A protein surface that mixes greasy side chains with charged ones poses a chemical problem for a binder. Covering nonpolar groups releases ordered water, while covering a charge takes away water that a new partner must replace. The target here, the bacterial transcription termination/antitermination protein NusG, offered such a surface across a helix, strands and loops.

Target sequence: MNDAKWYALRIYSGQENKVRAYLDKEIEYQDMKDMIPNVMLPTEKIIEMKSGKQKHKEKMLYPGYIIIQMVLNEKAKHLVLNTPGILNFVGPQNAPIPLKPSEVEAIMGRIVEGAKEDKIVEVSFRVGDVVKVVDGPFNDFTGSVEEINEEKHKVKVLVSVFGRPTPIELDFLQVKLEK

Starting 66-residue minibinder: SYKKYERRFDRILEKAQKELDKGNFQDAALYSVQMIDMLEDFRFNPKLMKEAEEKLEKFREKFDNQ

In silico complex, binder last:
Amino acid sequence: MNDAKWYALRIYSGQENKVRAYLDKEIEYQDMKDMIPNVMLPTEKIIEMKSGKQKHKEKMLYPGYIIIQMVLNEKAKHLVLNTPGILNFVGPQNAPIPLKPSEVEAIMGRIVEGAKEDKIVEVSFRVGDVVKVVDGPFNDFTGSVEEINEEKHKVKVLVSVFGRPTPIELDFLQVKLEK
Amino acid sequence: SYKKYERRFDRILEKAQKELDKGNFQDAALYSVQMIDMLEDFRFNPKLMKEAEEKLEKFREKFDNQ
Repeated sequence: MNDAKWYALRIYSGQENKVRAYLDKEIEYQDMKDMIPNVMLPTEKIIEMKSGKQKHKEKMLYPGYIIIQMVLNEKAKHLVLNTPGILNFVGPQNAPIPLKPSEVEAIMGRIVEGAKEDKIVEVSFRVGDVVKVVDGPFNDFTGSVEEINEEKHKVKVLVSVFGRPTPIELDFLQVKLEK
Repeated sequence: SYKKYERRFDRILEKAQKELDKGNFQDAALYSVQMIDMLEDFRFNPKLMKEAEEKLEKFREKFDNQ
């Protein structure tokens, strides 16, 4: 059953979420999950570090397209092409061209195993900076940065517990630079 | 004219290559999707279609070997 491949769909720009919802609903209604197991928008949440501030940002990288995992048969194609907002499969003369596994992994923000891509995360805080814990069991505690592991995105923060520096290890997303 | 389509395709290819060189693999892959979509611009000129397809395939192979 796993002849499913990934394809790109051209859709009306700005309707990506509506089209995704229509597809999900119709796939469930017609019991087509086996033929169309995945529908994905090429978007991501990006952590941007600008001027010492941590910023969460969701980016629509390629408006007007959805990627879909499906078996390319007439029933599945008919379901997809009858969905309001879908213009066509991407490919010349409306012939769908499947995406390669490496392209799908990249579009979904995942790296193919064995690829040596160390993403350089620009960290706004440095050893010695004062940060506030904004998530987890130490929420609202303030502490100083002791160590930064950029590779694992971990930071060791010395928080004051009863007047004593207590080291705790946190994710970059669990702390913010304290003003 | 087809020169407009050729220039536009080559411009997107150049952007795709720049993103690949920077290690921005998500952007590079999405530019590849855009170039596949742009092949339709050449549907009535098989020679230019083949040339665009060859450029695109070279890029896609380079991407795949990253």

All structures and binding outcomes below were computational estimates, and none was measured. The binder began with its second and third helices against the target. Each trial mutated the baseline, meaning the best design so far, and was compared with it.

Trial 1 introduced D37L in helix 2, which was predicted to boost binding. The aspartate had formed a salt bridge with target R10, hydrogen-bonded to Y65 and lain against Y65 and V90. Leucine instead rested on target Y62 and Y65, with a hydrogen bond from its own backbone to Y65. The binder shifted, giving up a bond between its Q26 and the target I107 backbone, while its D27 paired with target R110 and its L30 reached Y62 through a backbone hydrogen bond. The tyrosine rings probably suited a nonpolar neighbor better than a charge. D37L entered the baseline.

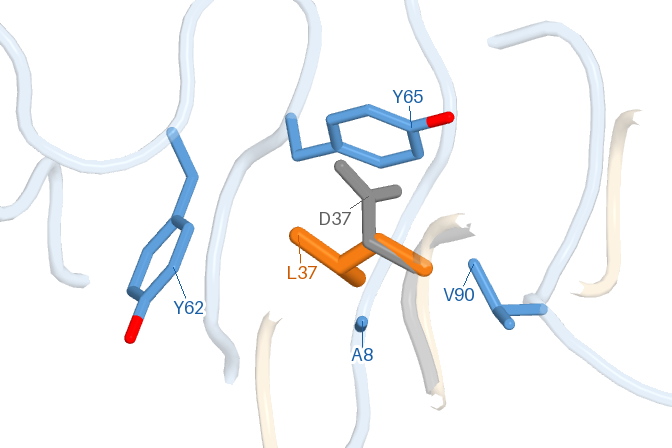
D37L near target Y62, Y65 and V90, with the old binder laid onto the new pose, the old side chain gray, the new one orange and target residues blue. Here and below, any dashes link polar atoms that lie close in one sampled model; the text follows the consensus of the predictions, so the two can differ.

In trial 2, with R60K in helix 3, the binder was expected to bind far less tightly. Lysine kept the salt bridge to target E103 and the contact with K100, but lost the hydrogen bond to the P98 backbone. Arginine's branched, planar tip can serve several acceptors at once, which may explain why conserving the charge was not enough.

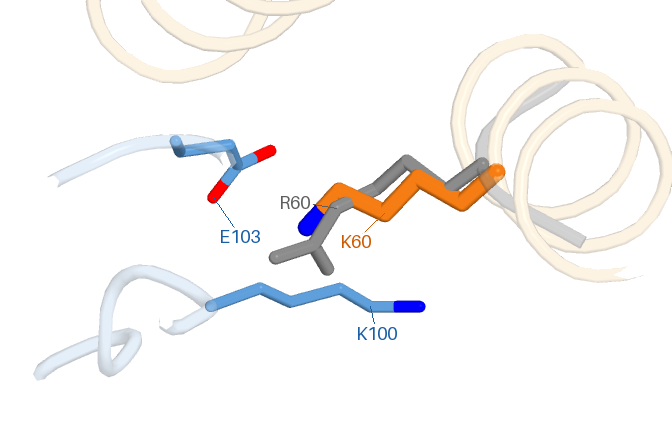
R60K beside target K100 and E103, with the old binder laid onto the new pose.

Trial 3 combined Q26N, L30I, L37I and L39K, all in helix 2, and seemed in the model to hurt binding. N26 stayed on target A106, I30 added a contact with R110, and K39, like the leucine, only grazed I97. I37 still met both tyrosines but lost its backbone bond to Y65. Binder E40 also lost a hydrogen bond to target N88, and binder R43 and R60 approached the like charges of target R10 and K100. No single mutation could be blamed.

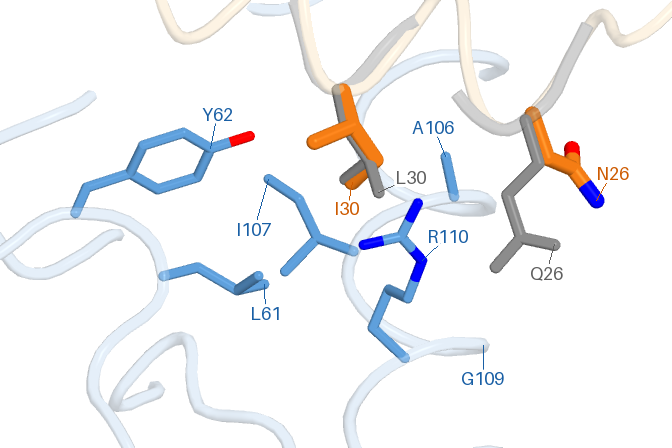
L30I and Q26N near target Y62, A106, I107 and R110.

Trial 4 set E40N against the baseline, and its computed binding was superior. The helix 2 glutamate had touched target R10 and V90 and hydrogen-bonded to N88 and the G91 backbone. Asparagine kept only the R10 contact and the N88 bond, while binder V33 and I36 settled onto target L99. A shorter, neutral side chain may have cost less to strip of water and let the helix sit closer. E40N was carried forward.

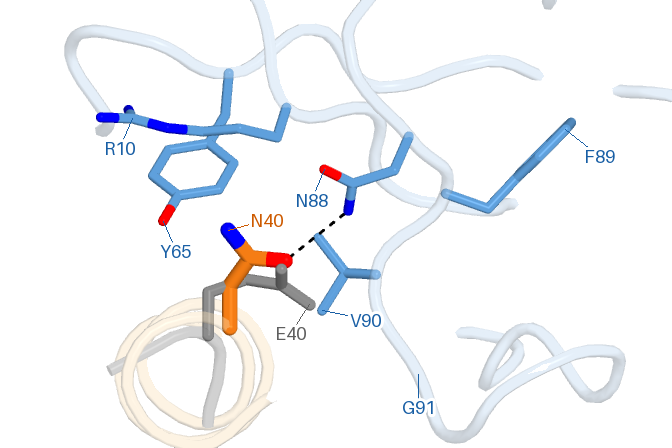
E40N among target R10, N88, V90 and G91.

With F44K in trial 5, the modelled association deteriorated. Neither side chain at this loop position made lasting contact with the target. Binder I36 did lose its contact with target L99, but the contacts offered no direct explanation.

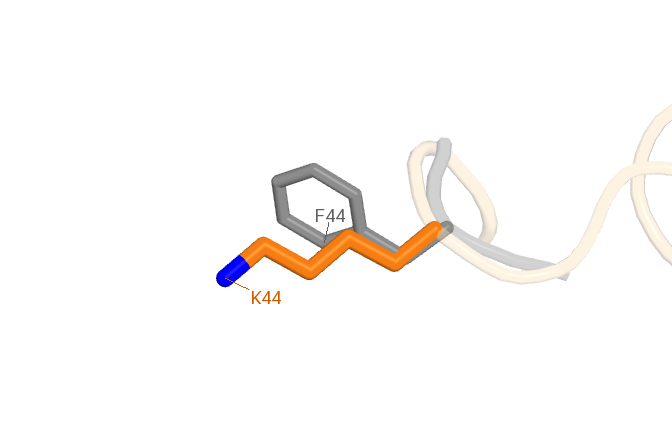
F44K, with no target residue close enough to be drawn.

For trial 6, the model suggested that Q26K left recognition of the target about unchanged. The helix 2 glutamine had rested on target A106 and hydrogen-bonded to its backbone, whereas lysine formed a salt bridge with E113. The exchange was apparently even, and the baseline kept glutamine.

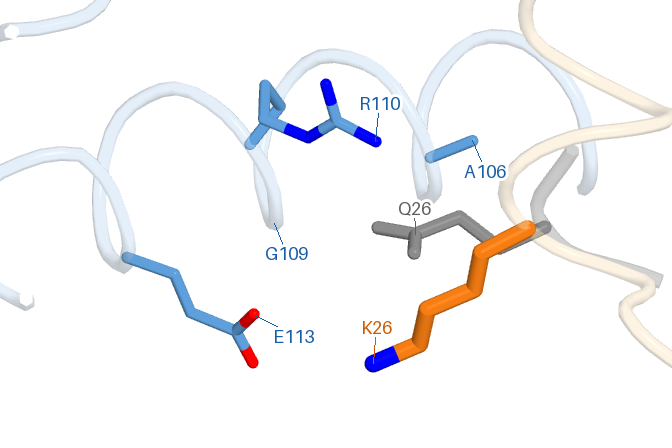
Q26K near target A106, R110 and E113.

Trial 7 brought in S32N, I36L, R60E and D64Y, which together were predicted to impair binding severely. In the baseline, S32 had hydrogen-bonded to target E103, I36 had covered I97 and L99, R60 had engaged P98, K100 and E103, and D64 had paired with K100. The variant could not be placed reliably, so its contacts were unknown. Putting an acid where arginine had met E103 was a plausible cause, though it was not isolated.

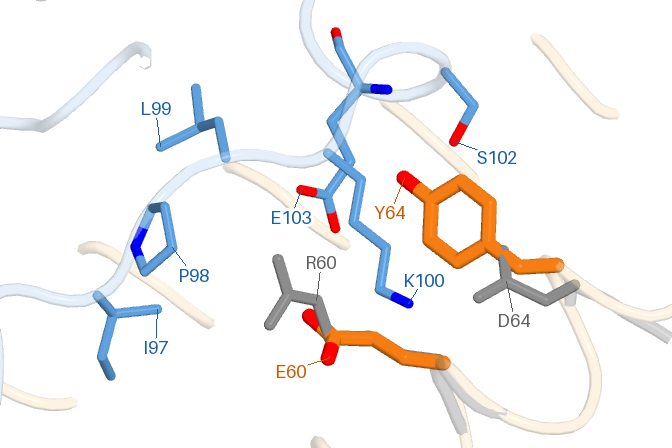
R60E and D64Y near target P98, K100 and E103, with the variant laid onto the earlier design's pose.

With R8K in trial 8, the binder was predicted to bind about as tightly as before. This helix 1 position had no persistent target contact with either residue. Binder V33 slipped off target L99 at no evident cost, and the baseline stood.

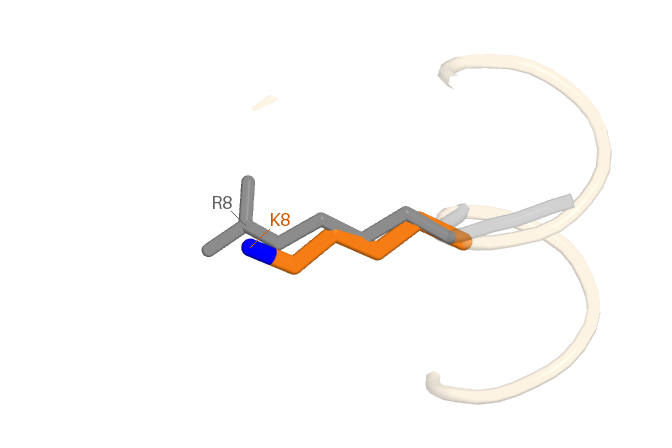
R8K, with no target residue within drawing distance.

Trial 9 tested L30F, which looked harmful to predicted binding. In helix 2, the leucine had nestled against target A106, I107 and R110 while its backbone bonded to Y62. Phenylalanine touched Y62 and R110 but lost that bond and both A106 and I107. The rigid ring probably fitted the target helix less well than a flexible aliphatic chain.

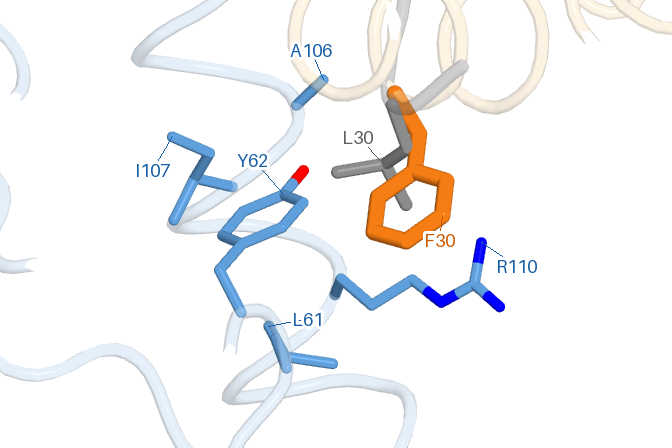
L30F among target Y62, A106, I107 and R110.

Trial 10 set the reversion L37D against the baseline, and its computed binding was far inferior. Aspartate recovered its salt bridge with target R10, its hydrogen bond to Y65 and its contact with V90, but abandoned leucine's packing on the tyrosines. The binder shifted, and its L30 lost target Y62, A106 and R110. An attractive ion pair apparently could not repay the loss of nonpolar contact.

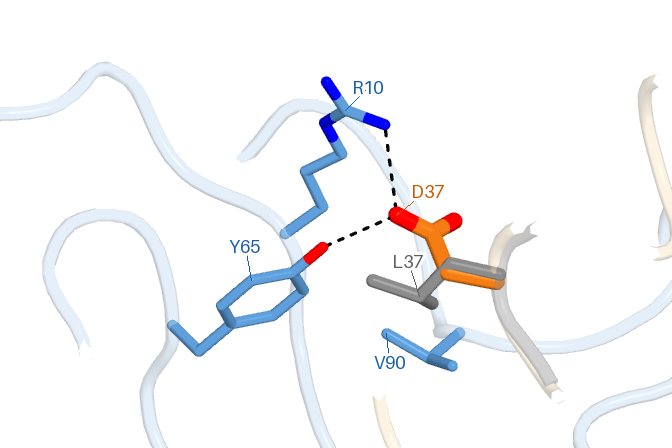
L37D near target R10, Y65 and V90, with the old binder laid onto the new pose.

With S32Q in trial 11, the modelled association seemed to hold. Like serine, glutamine lay against target E103 and hydrogen-bonded to it, although binder V33 lost target L99. This helix 2 position seemed to accept a neutral hydrogen-bond donor of either length. Serine was retained.

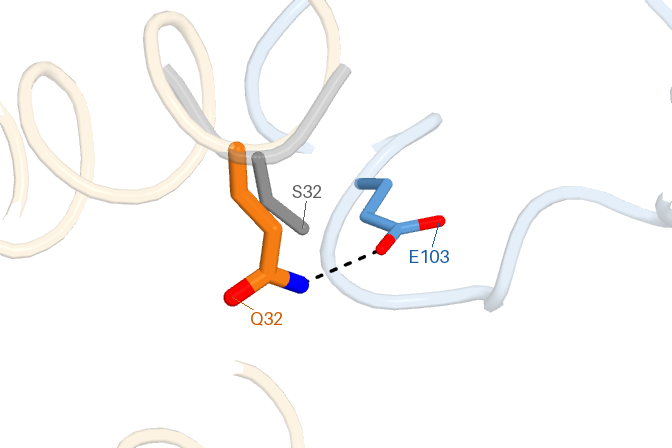
S32Q beside target E103.

In trial 12, the model suggested that L37E greatly hindered recognition. Glutamate hydrogen-bonded to target Y65 and touched V90, but lost the packing on the tyrosines and formed no salt bridge with R10. The binder moved again, breaking the links from its D27 to target R110 and from its L30 to Y62 and A106. Both acids had now fared badly here, which suggested that a longer reach could not make a carboxylate suitable.

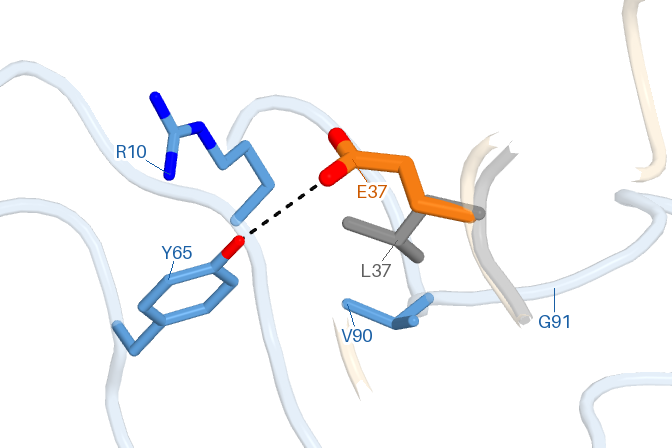
L37E near target R10, Y65 and V90, with the old binder laid onto the new pose.

Trial 13 swapped in V33S, R43D, E53D and D64E, which were predicted to weaken binding sharply. V33 had sat among target Y62, L99, E103 and I107. R43 had brushed target N88, E53 had lain on P92, and D64 had paired with K100. No dependable binding arrangement emerged for the variant. A small hydroxyl would be a poor substitute for valine in such largely greasy surroundings, but any of the four mutations could have contributed.

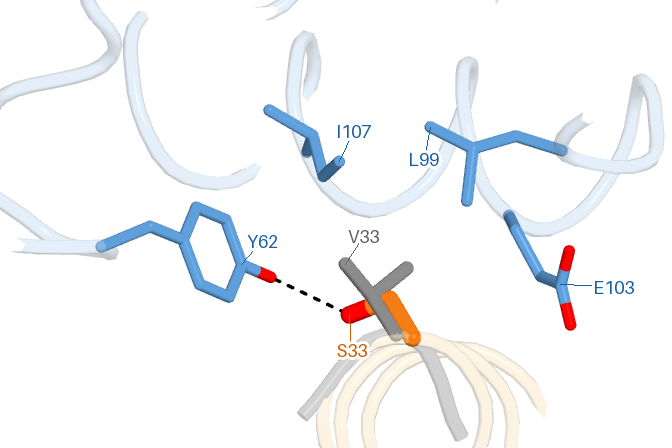
V33S among target Y62, L99, E103 and I107.

With L39V in trial 14, the binder was expected to bind less tightly. Valine made fuller contact with target I97 than leucine had, yet binder V33 lost target L99 and binder N40 lost R10. Valine branches close to the backbone and favors helices less than leucine, so it may have unsettled helix 2.

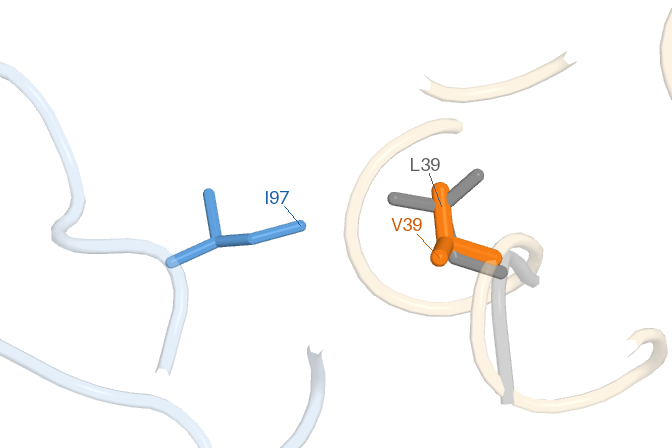
L39V beside target I97.

Trial 15 tried Q26Y, which by prediction hurt binding. Tyrosine lay on target A106 and G109 but gave up glutamine's hydrogen bond to the A106 backbone. Unlike lysine, it gained no salt bridge in return, and the added bulk apparently did not compensate.

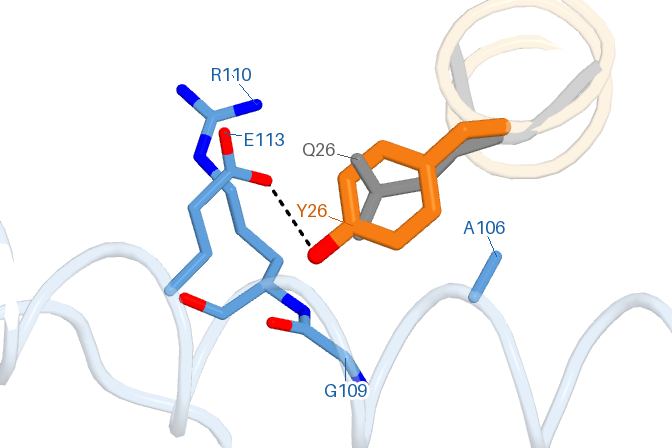
Q26Y near target A106, G109 and E113.

Trial 16 compared L30R with the baseline, and its computed binding was much poorer. The binder shifted, and the arginine left leucine's place by target Y62, A106, I107 and R110. It instead bonded to the P98 backbone and paired with E103, close to the like charge of K100. Binder D27 also lost target R110. The original site, nonpolar and bordered by an arginine, probably could not accommodate a positive charge.

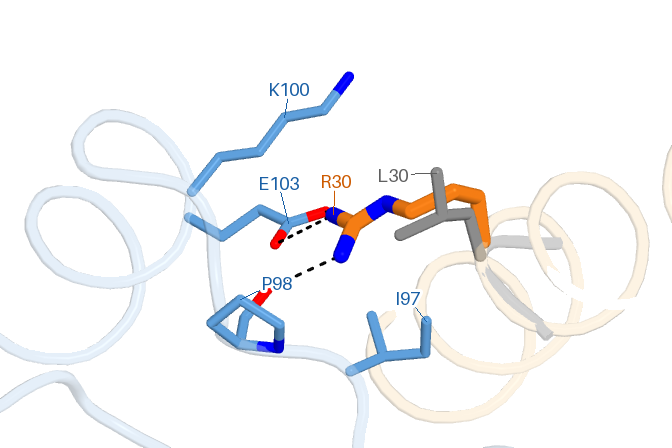
L30R near target P98, K100 and E103, with the old binder laid onto the new pose.

With Q26K, M38A, F44K and E53I together in trial 17, the modelled association improved. K26 again traded target A106 for a salt bridge with E113, and positions 38 and 44 stayed clear of the target. In helix 3, I53 kept glutamate's contact with target P92 and added I97. Binder D27 and L30 lost target R110, and L30 lost its bond to Y62. Since Q26K alone had been neutral and F44K alone unfavorable, the added nonpolar contact at 53 was a reasonable explanation, but neither E53I nor M38A was tested separately. All four joined the baseline.

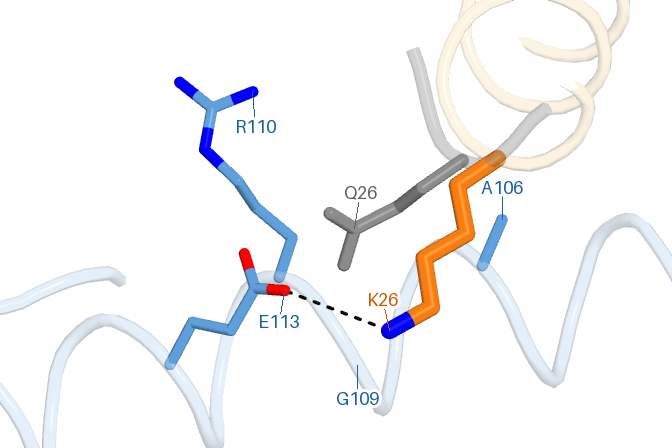
Q26K near target A106, R110 and E113.

For trial 18, the model suggested that K26E made little difference to recognition. Glutamate gave up the salt bridge with target E113, sat near that like charge and touched A106. Tolerance of a charge reversal implied that the ion pair contributed little, perhaps because water screened it. Lysine stayed.

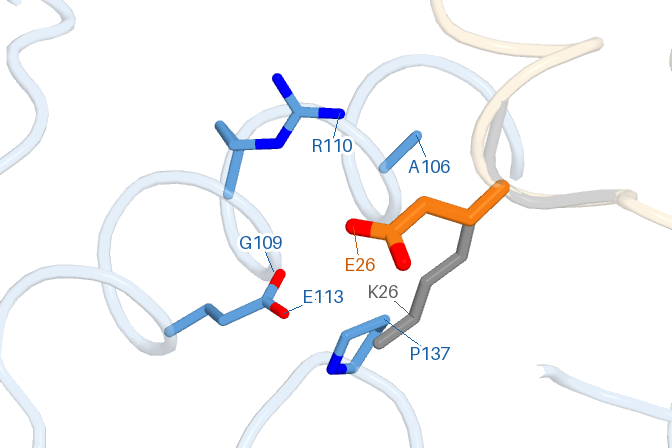
K26E near target A106, R110 and E113.

The best design overall came from trial 17. It carried Q26K, D37L, M38A, E40N, F44K and E53I, had a confidently modelled interface, and was predicted to bind far better than the starting design.

Final sequence: SYKKYERRFDRILEKAQKELDKGNFKDAALYSVQMILALNDFRKNPKLMKEAIEKLEKFREKFDNQ

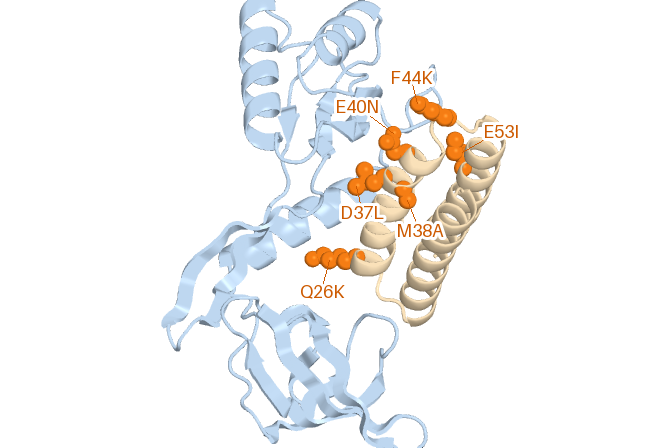
The final complex, with the target pale blue, the binder pale orange and the side chains that differ from the start shown as orange spheres.

For this target, the predictions favored a nonpolar face on binder helix 2, with leucine at 37 against target Y62 and Y65 and leucine at 30 against A106 and I107. V33, I36 and I53 extended that coverage toward target I97, L99 and P92, although none was tested alone. Among the polar positions, they favored arginine at 60 to span target E103 and the P98 backbone, asparagine at 40 facing N88, and serine or glutamine at 32 facing E103. Position 26 tolerated glutamine, lysine or glutamate. The predictions argued against acids at 37, phenylalanine or arginine at 30, lysine at 60, valine at 39 and tyrosine at 26, and more generally against gaining a salt bridge at the expense of nonpolar packing.